The target is ApaG, a protein from Betaproteobacteria. Its binding site here consists mostly of beta strands, bordered by loops and a short helix.

Target sequence: MSHLSKKIEISVLTEYMPSHSSDEESKYFFAYSVTIKNESDINVQLVSRHWKIVNSNGNIKTVDGIGVIGEQPIIYPGDNFTYTSATEIDTPIGEMYGSYSMETEFGERFDAEIPKFDLIMPRSLH

Starting design, an 88-residue minibinder: MKFKKNSVEFILPLPSDREISQEEIEKYMEIVREYLKEKGVEAEVEQRIDPETGRPIIVVFAKKGQDPRHSLKVAAQIIELLNPGAIV

Folding the sequences together gives this model.
């Protein structure tokens, strides 16, 4: 694909949210923090997000939206952008993966892949 | 732009099942500011509009260089603090 995709480094951390979650209602909430680092020599702008959220039953929820957290950040060369959001799944274990659609300062569009990460409810945290 | 180039940002959800007044939003923002100060997190707090829903959201811009795991835990704790009876 684009050589620029290899210059965008993405990492994710997750945290289970017990007070929002309910075994009785099959609701398991997770906060997640995404760090997007621009290793290229040009400005890149995050245009849209594209997520797949998979539960333990193999059901897939797709989320596509404009930007992240109400903005389309421009990430300067050598800089990074970190944001935190939350998601819900209906099983105690699942996973997320996806991509960001990015645009260079010269109008080129490319995708930056978000590596798959697990959403795991800690069993002994009641 | 305050901490934008040098920040870790996180969103704080607000109640979505009802209208929320500007006064209540400002109260939530002040609670968040005090909690961040108590936890030693240098941050700015801003109100924005979620382009997906058109509803207000609170965004926190924490200074870059802070441990992202700690910032994530603090964000999760603030969300639970603002909605103490929502799920439990």

All structures and outcomes below are computed from models of the complex, not measured. At the start, the binder's first strand pairs with the target's backbone at Thr82 and Thr84, and its second helix lies along the target from Leu13 to His20. Each round makes one or two replacements in the best design so far, called the reference.

## Round 1

Problem: True or false: R69E/I79S weakens predicted binding.

Solution: True, it becomes weaker. In the binder's second helix, Arg69 contacts target Leu13 and Thr14 and forms a salt bridge with Glu15, while Ile79 rests against target Met17. The variant cannot be placed confidently. Charge repulsion and lost hydrophobic contact could both contribute.

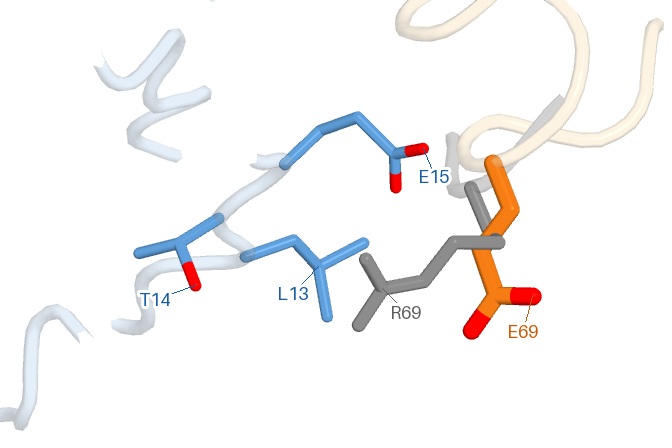
R69E, with the old side chain gray, the new one orange, and target Leu13, Thr14 and Glu15 blue. These views use one predicted model apiece and draw its polar contacts as dashes; the text goes by what most predictions agree on, which may be fewer bonds.

## Round 2

Problem: Which better describes I11F/E52D: a stronger predicted binder than the reference, or a weaker one?

Solution: A stronger one, and both replacements carry forward. First-strand Phe11 keeps isoleucine's contacts with target Ile69 and Thr84. Loop residue Asp52, though shorter, keeps glutamate's contacts with target Arg49, Gly65 and Ile66. These unchanged partners do not explain the gain.

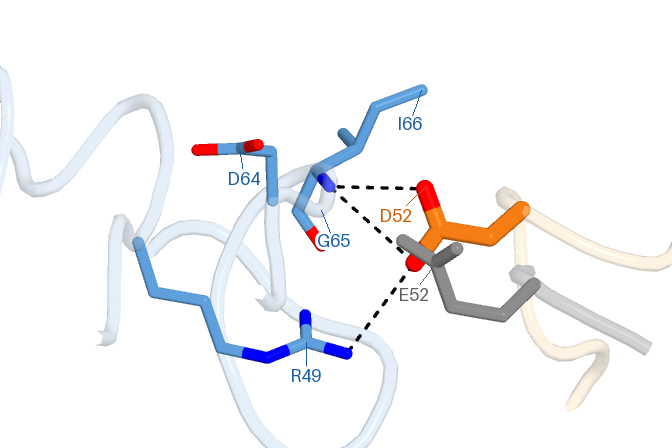
E52D beside target Arg49, Gly65 and Ile66.

## Round 3

Problem: Is it correct to say that N83D/V88L outperforms the reference in modelled binding?

Solution: Incorrect; performance is on par, so the reference stays. In the binder's tail, Asn83 only grazes target His20, and Asp83 has no stable partner. Neither valine nor leucine at position 88 holds a steady contact here, so little seems at stake.

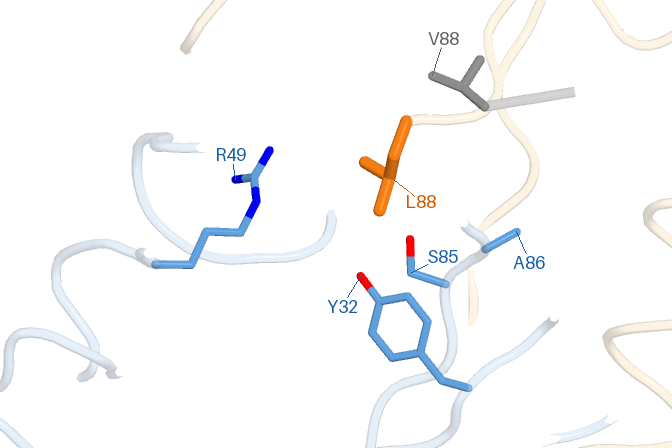
V88L with target Tyr32, Arg49, Ser85 and Ala86.

## Round 4

Problem: Does V59M/L72M strengthen or weaken the predicted complex?

Solution: It weakens it greatly, leaving no reliable binding arrangement. Third-strand Val59 merely brushes target Ile69, but the binder's helical Leu72 nestles among target Leu13, Thr14, Glu15, Ala31, Tyr32 and Ser33. A longer, more flexible methionine may fit there poorly, though its effect is not isolated.

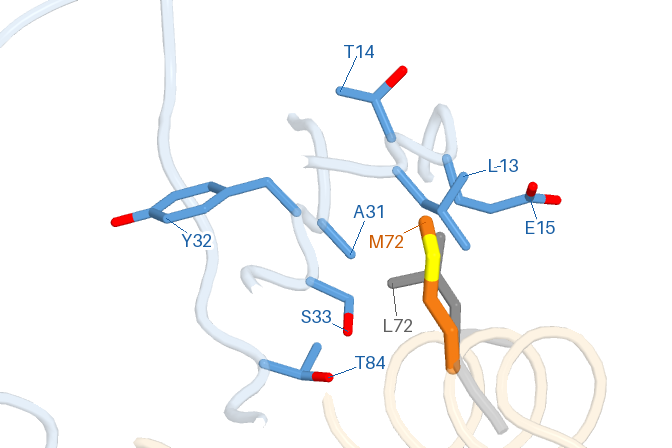
L72M among target Leu13, Glu15, Ala31 and Ser33.

## Round 5

Problem: The claim is that L72Y/P84H is a better predicted binder than the reference. Agree or disagree?

Solution: Disagree; it is far worse, and its placement is uncertain. The binder's tail residue Pro84 has no steady target contact to lose. That suggests tyrosine is too bulky for Leu72's niche, although replacing proline could also alter the tail's shape.

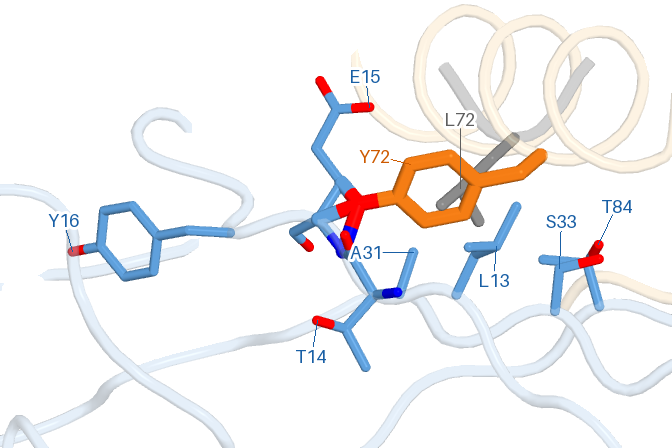
L72Y among target Leu13, Glu15, Tyr16 and Ala31.

## Round 6

Problem: Would F61H/L72N be a gain or a loss for binding?

Solution: A large predicted loss, with no dependable model of the complex. Third-strand Phe61 only skims target Glu71, whereas Asn72 puts a polar amide where leucine was closely packed. Poor results with methionine, tyrosine and asparagine suggest a preference for leucine, but each comes with another replacement.

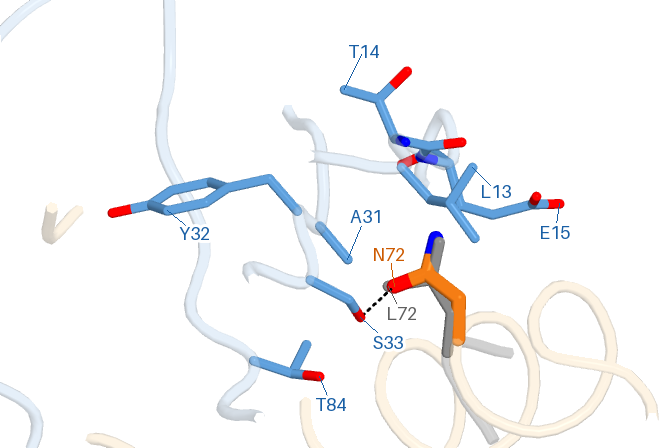
L72N among target Leu13, Thr14, Ala31 and Tyr32.

## Round 7

Problem: True or false: D52V makes the design a weaker binder.

Solution: True, it is predicted to be far weaker. The binder's Asp52 forms a salt bridge with target Arg49, lies against Gly65 and hydrogen-bonds to the Ile66 backbone. Valine's side chain can supply neither polar interaction, which may be why the variant finds no convincing position.

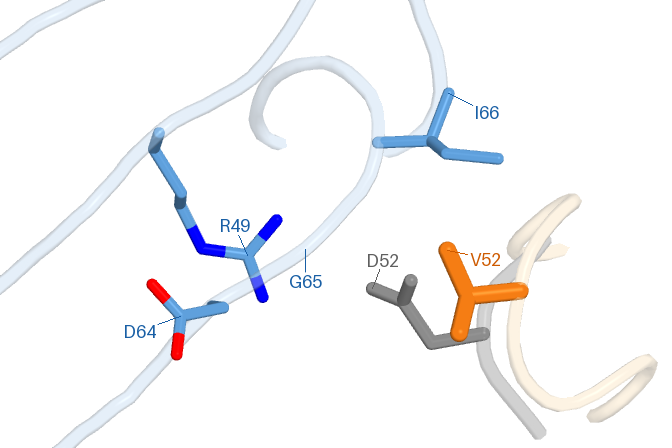
D52V near target Arg49, Gly65 and Ile66.

## Round 8

Problem: Is E80H/I87V better described as a stronger or a weaker binder than the reference?

Solution: A weaker one in the prediction, with uncertain geometry. The binder's helical Glu80 touches target Met17 and His20 and hydrogen-bonds to Ser19, while its tail residue Ile87 also meets target His20. Losing the carboxylate or shortening the tail side chain could loosen this end.

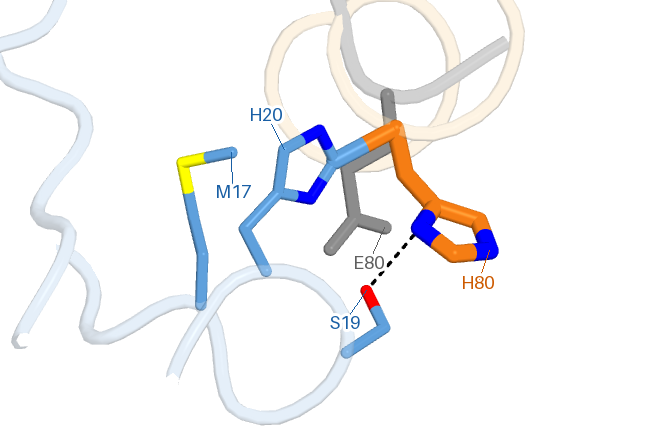
E80H beside target Met17, Ser19 and His20.

## Round 9

Problem: Is it correct that R48A outperforms the reference in computed binding?

Solution: Incorrect; it underperforms badly and has no trustworthy placement. From the binder's second strand, Arg48 forms a salt bridge with target Glu71 and hydrogen-bonds to the Ile69 backbone. Alanine has neither the charge nor the reach, which probably explains the loss.

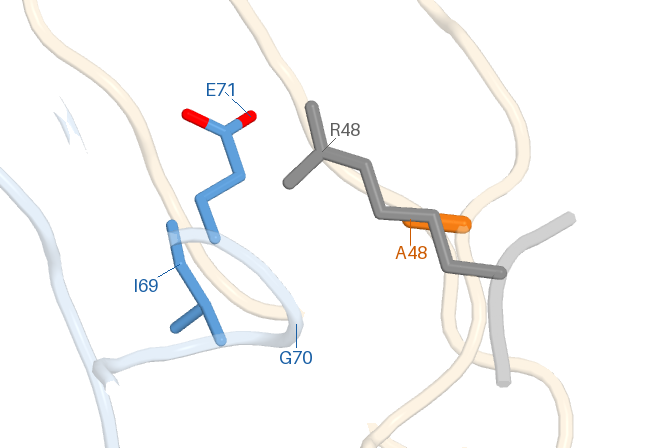
R48A beside target Ile69, Gly70 and Glu71.

## Round 10

Problem: Does F10W strengthen or weaken the modelled complex?

Solution: It strengthens it greatly and joins the reference. Both rings lie on target Thr84 from the binder's first strand, but tryptophan offers a broader surface. The binder's Phe11 now also reaches target Val68 and Tyr83, and its Asp50 meets target Ile69. The strand may seat better, outweighing losses that include a salt bridge from binder Lys4 to target Glu71.

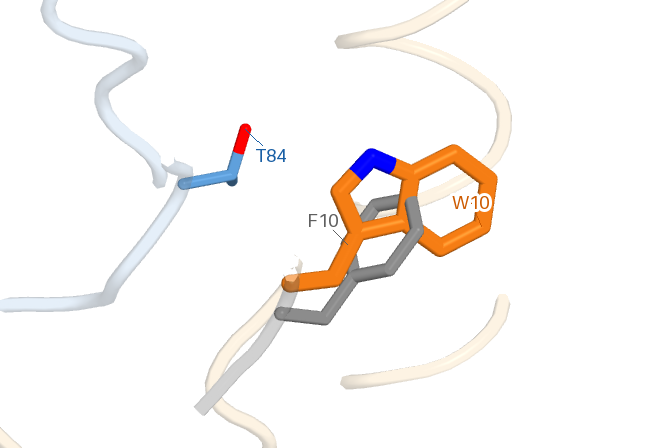
F10W beside target Thr84.

## Round 11

Problem: The claim is that A76F/E80I binds better than the reference. Agree or disagree?

Solution: Disagree; predicted binding is far worse, with no clear arrangement. On the binder's second helix, Ala76 sits against target Glu15 and Met17, and Glu80 hydrogen-bonds to target Ser19. Phenylalanine may crowd the helix away, while isoleucine cannot make side-chain hydrogen bonds.

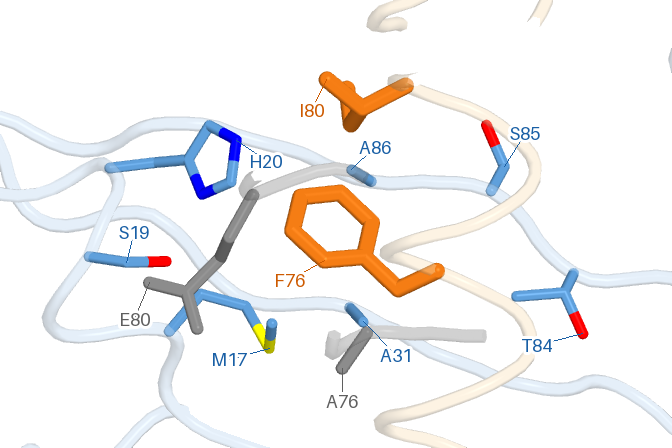
A76F/E80I with target Met17, Ser19, His20 and Ala31.

## Round 12

Problem: Would F11A/D52H be a gain or a loss for predicted binding?

Solution: A large loss. The binder's Ala11 keeps backbone pairing with target Thr84 and contact with Ile69, but misses Val68 and Tyr83. Its His52 gives up the bonds to target Arg49 and Ile66 for a hydrogen bond to the Asp64 backbone. Both reduced packing and the missing charge plausibly matter.

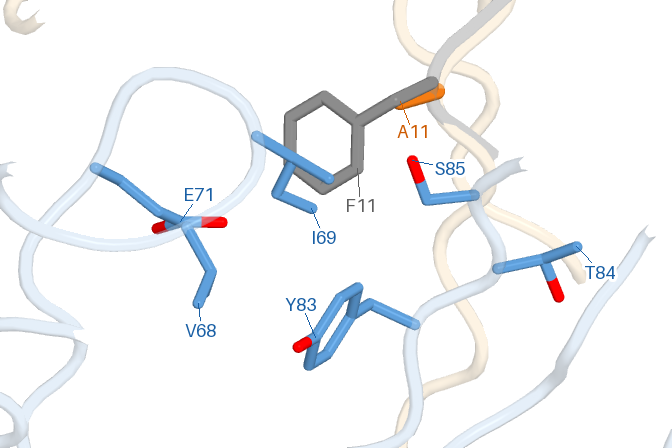
F11A with target Val68, Ile69, Tyr83 and Thr84.

## Round 13

Problem: True or false: A86K/V88D weakens computed binding.

Solution: True, it becomes weaker. In this reference the binder's tail is engaged: Ala86 touches target Thr87, and Val88 lies against target Trp51, Ile53, Val63 and Thr87. Neither charged replacement keeps a stable contact, and binder Ile87 loses contacts too. This largely hydrophobic patch probably accommodates charge poorly.

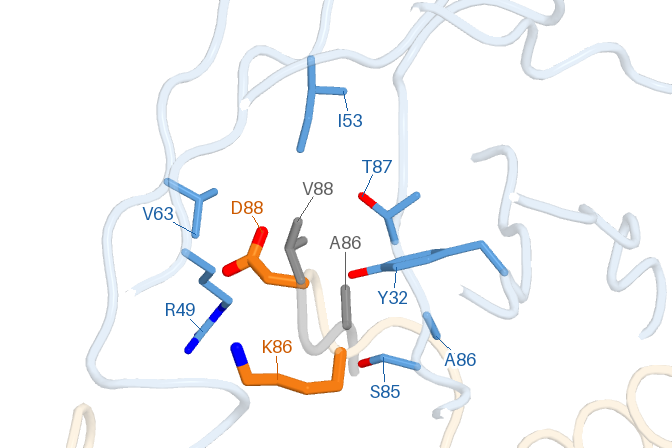
A86K/V88D with target Arg49, Ile53, Val63 and Thr87.

## Round 14

Problem: Which describes E9D/R69Q: a stronger predicted binder than the reference, or a weaker one?

Solution: A much weaker one. Shortening the binder's first-strand Glu9 removes a close approach to the like-charged target Glu71, but also packing against Phe81 and backbone pairing with Thr82. The binder's Gln69 still touches target Leu13 but lacks arginine's hydrogen bond to the Thr14 backbone. Either replacement could be responsible.

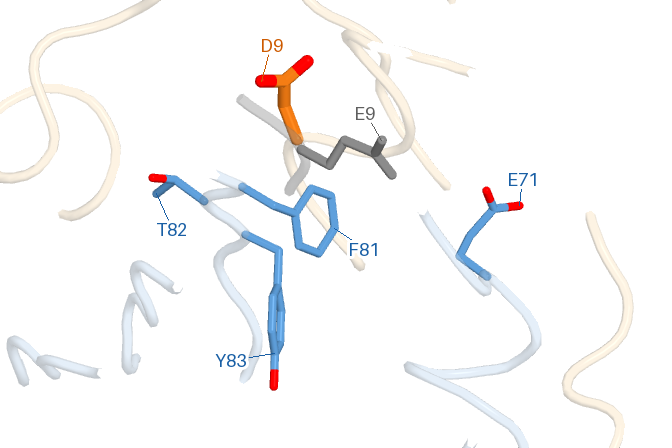
E9D near target Glu71, Phe81 and Thr82.

## Round 15

Problem: Is it correct to say that P68L outperforms the reference?

Solution: Incorrect; predicted binding is on par, and proline stays. Either residue at this second-helix position touches target Leu13. Leucine finds no additional partner, and a few contacts farther along the helix disappear without apparent cost.

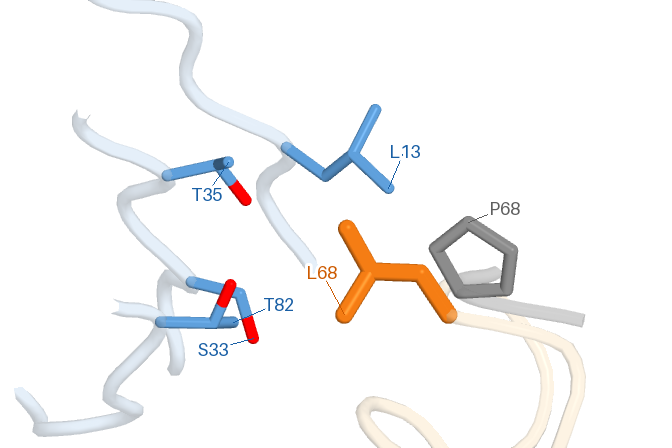
P68L near target Leu13, Ser33, Thr35 and Thr82.

## Round 16

Problem: Does I57V/E80L strengthen or weaken the computed complex?

Solution: It weakens it severely, leaving the binder's position unresolved. Third-strand Ile57 touches target Ile69, and valine offers less surface there. Leucine at binder position 80 cannot reproduce glutamate's hydrogen bonds to target Ser19, a likely contributor that this pair does not isolate.

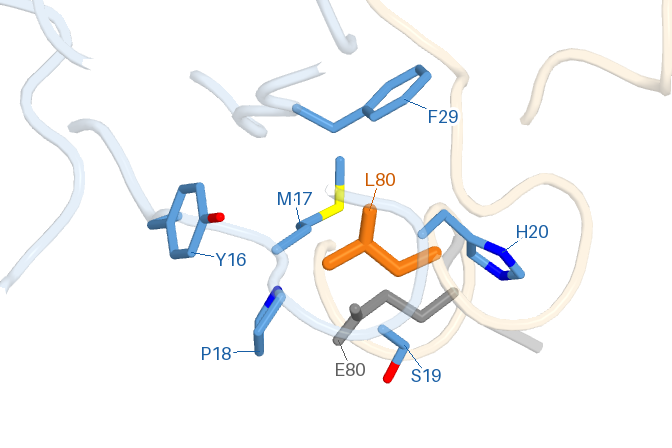
E80L, laid onto the earlier design's pose, near target Met17, Ser19 and His20.

## Round 17

Problem: The claim is that D52A binds better than the reference. Agree or disagree?

Solution: Disagree; it is expected to bind worse. Alanine keeps none of aspartate's contacts with target Arg49, Gly65 and Ile66, and binder Pro51 also loses touch with target Ile66. Together with the valine result, this suggests that the loop relies on an acidic side chain.

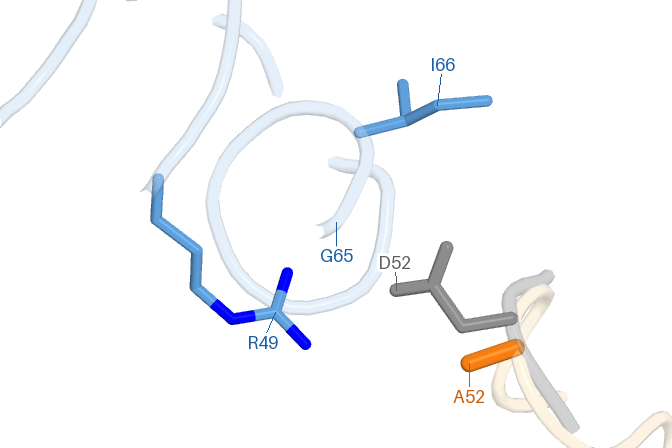
D52A with target Arg49, Gly65 and Ile66.

## Round 18

Problem: Would E80Y be a gain or a loss for binding?

Solution: A large predicted loss. Tyrosine still rests against target Ser19 and His20 but loses the hydrogen bonds to both, along with the Met17 contact. This replacement isolates binder position 80 and suggests that aromatic packing cannot stand in for glutamate.

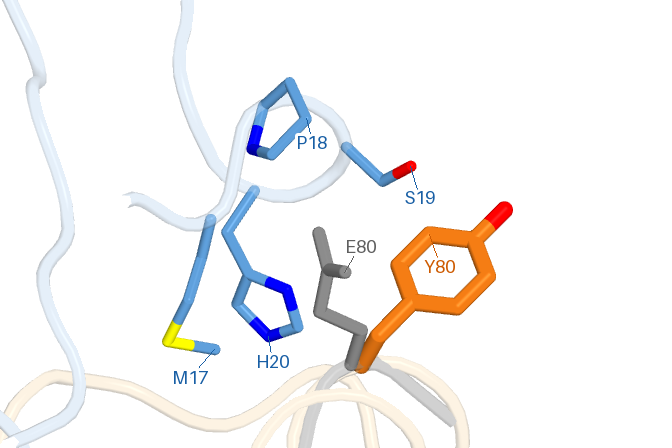
E80Y with target Met17, Pro18, Ser19 and His20.

## Round 19

Problem: True or false: A75Y/P84L weakens predicted binding.

Solution: False, it becomes stronger, and both replacements are kept. The binder's helical Ala75 touches only target Thr84, whereas tyrosine also reaches Ala31, Ser85 and Ala86 and hydrogen-bonds to the backbone of target Ala86. In the tail, Leu84 exchanges proline's packing against target His20 for a backbone hydrogen bond. Tyrosine may fill unused space, but the gain belongs to the pair.

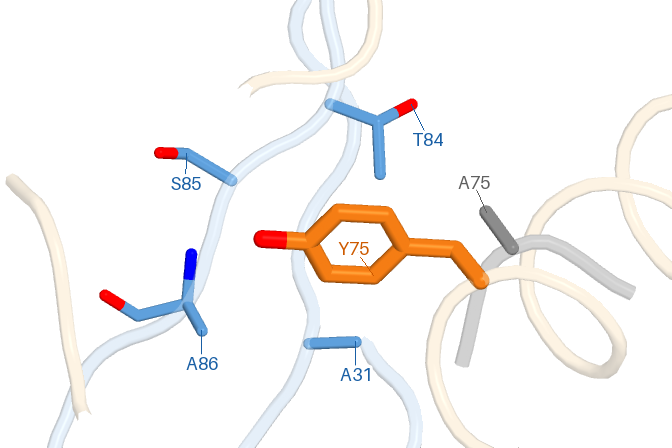
A75Y among target Ala31, Thr84, Ser85 and Ala86.

## The resulting design

The best design overall carries F10W/I11F/E52D/A75Y/P84L. It is predicted to bind far better than the start, and its interface is modelled with confidence.

Final sequence: MKFKKNSVEWFLPLPSDREISQEEIEKYMEIVREYLKEKGVEAEVEQRIDPDTGRPIIVVFAKKGQDPRHSLKVYAQIIELLNLGAIV

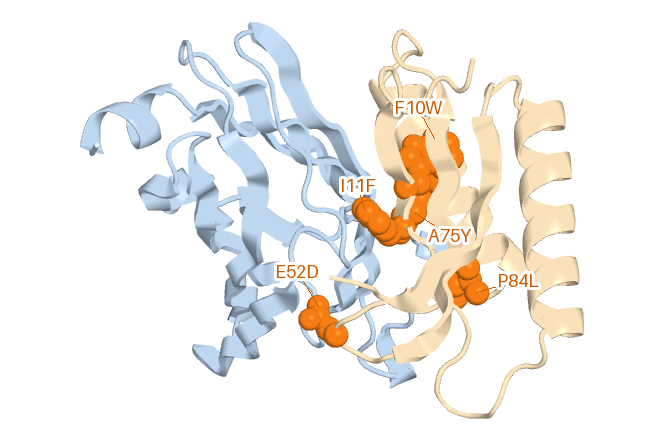
The whole final complex, with the target pale blue, the binder pale orange and side chains that differ from the start as orange spheres.

## What ApaG wants from a binder

The predictions favor a binder strand paired with target Thr82 and Thr84, with tryptophan at binder position 10, the clearest single gain. Its neighbors Glu9 and Phe11 reach target Phe81 and Tyr83 respectively, though their support comes from paired replacements. Two charged anchors are also favored: binder Arg48 opposite target Glu71, and an acidic residue at binder position 52 opposite target Arg49.

Along the binder's helix, the models favor Leu72 and Tyr75, again on paired evidence, and glutamate at 80. Every variant lacking Glu80 fares worse, although its hydrogen bonds to target Ser19 do not appear in the final model. Binder position 68 accepts proline or leucine, and a nonpolar tail ending in Val88 appears to suit the patch around target Trp51.

The predictions argue against removing either charged anchor or putting hydrophobic or aromatic residues at binder position 80. Less directly, they discourage shortening binder residues 9 and 11, replacing Arg69 or Leu72, enlarging Ala76, and placing charges at positions 86 and 88.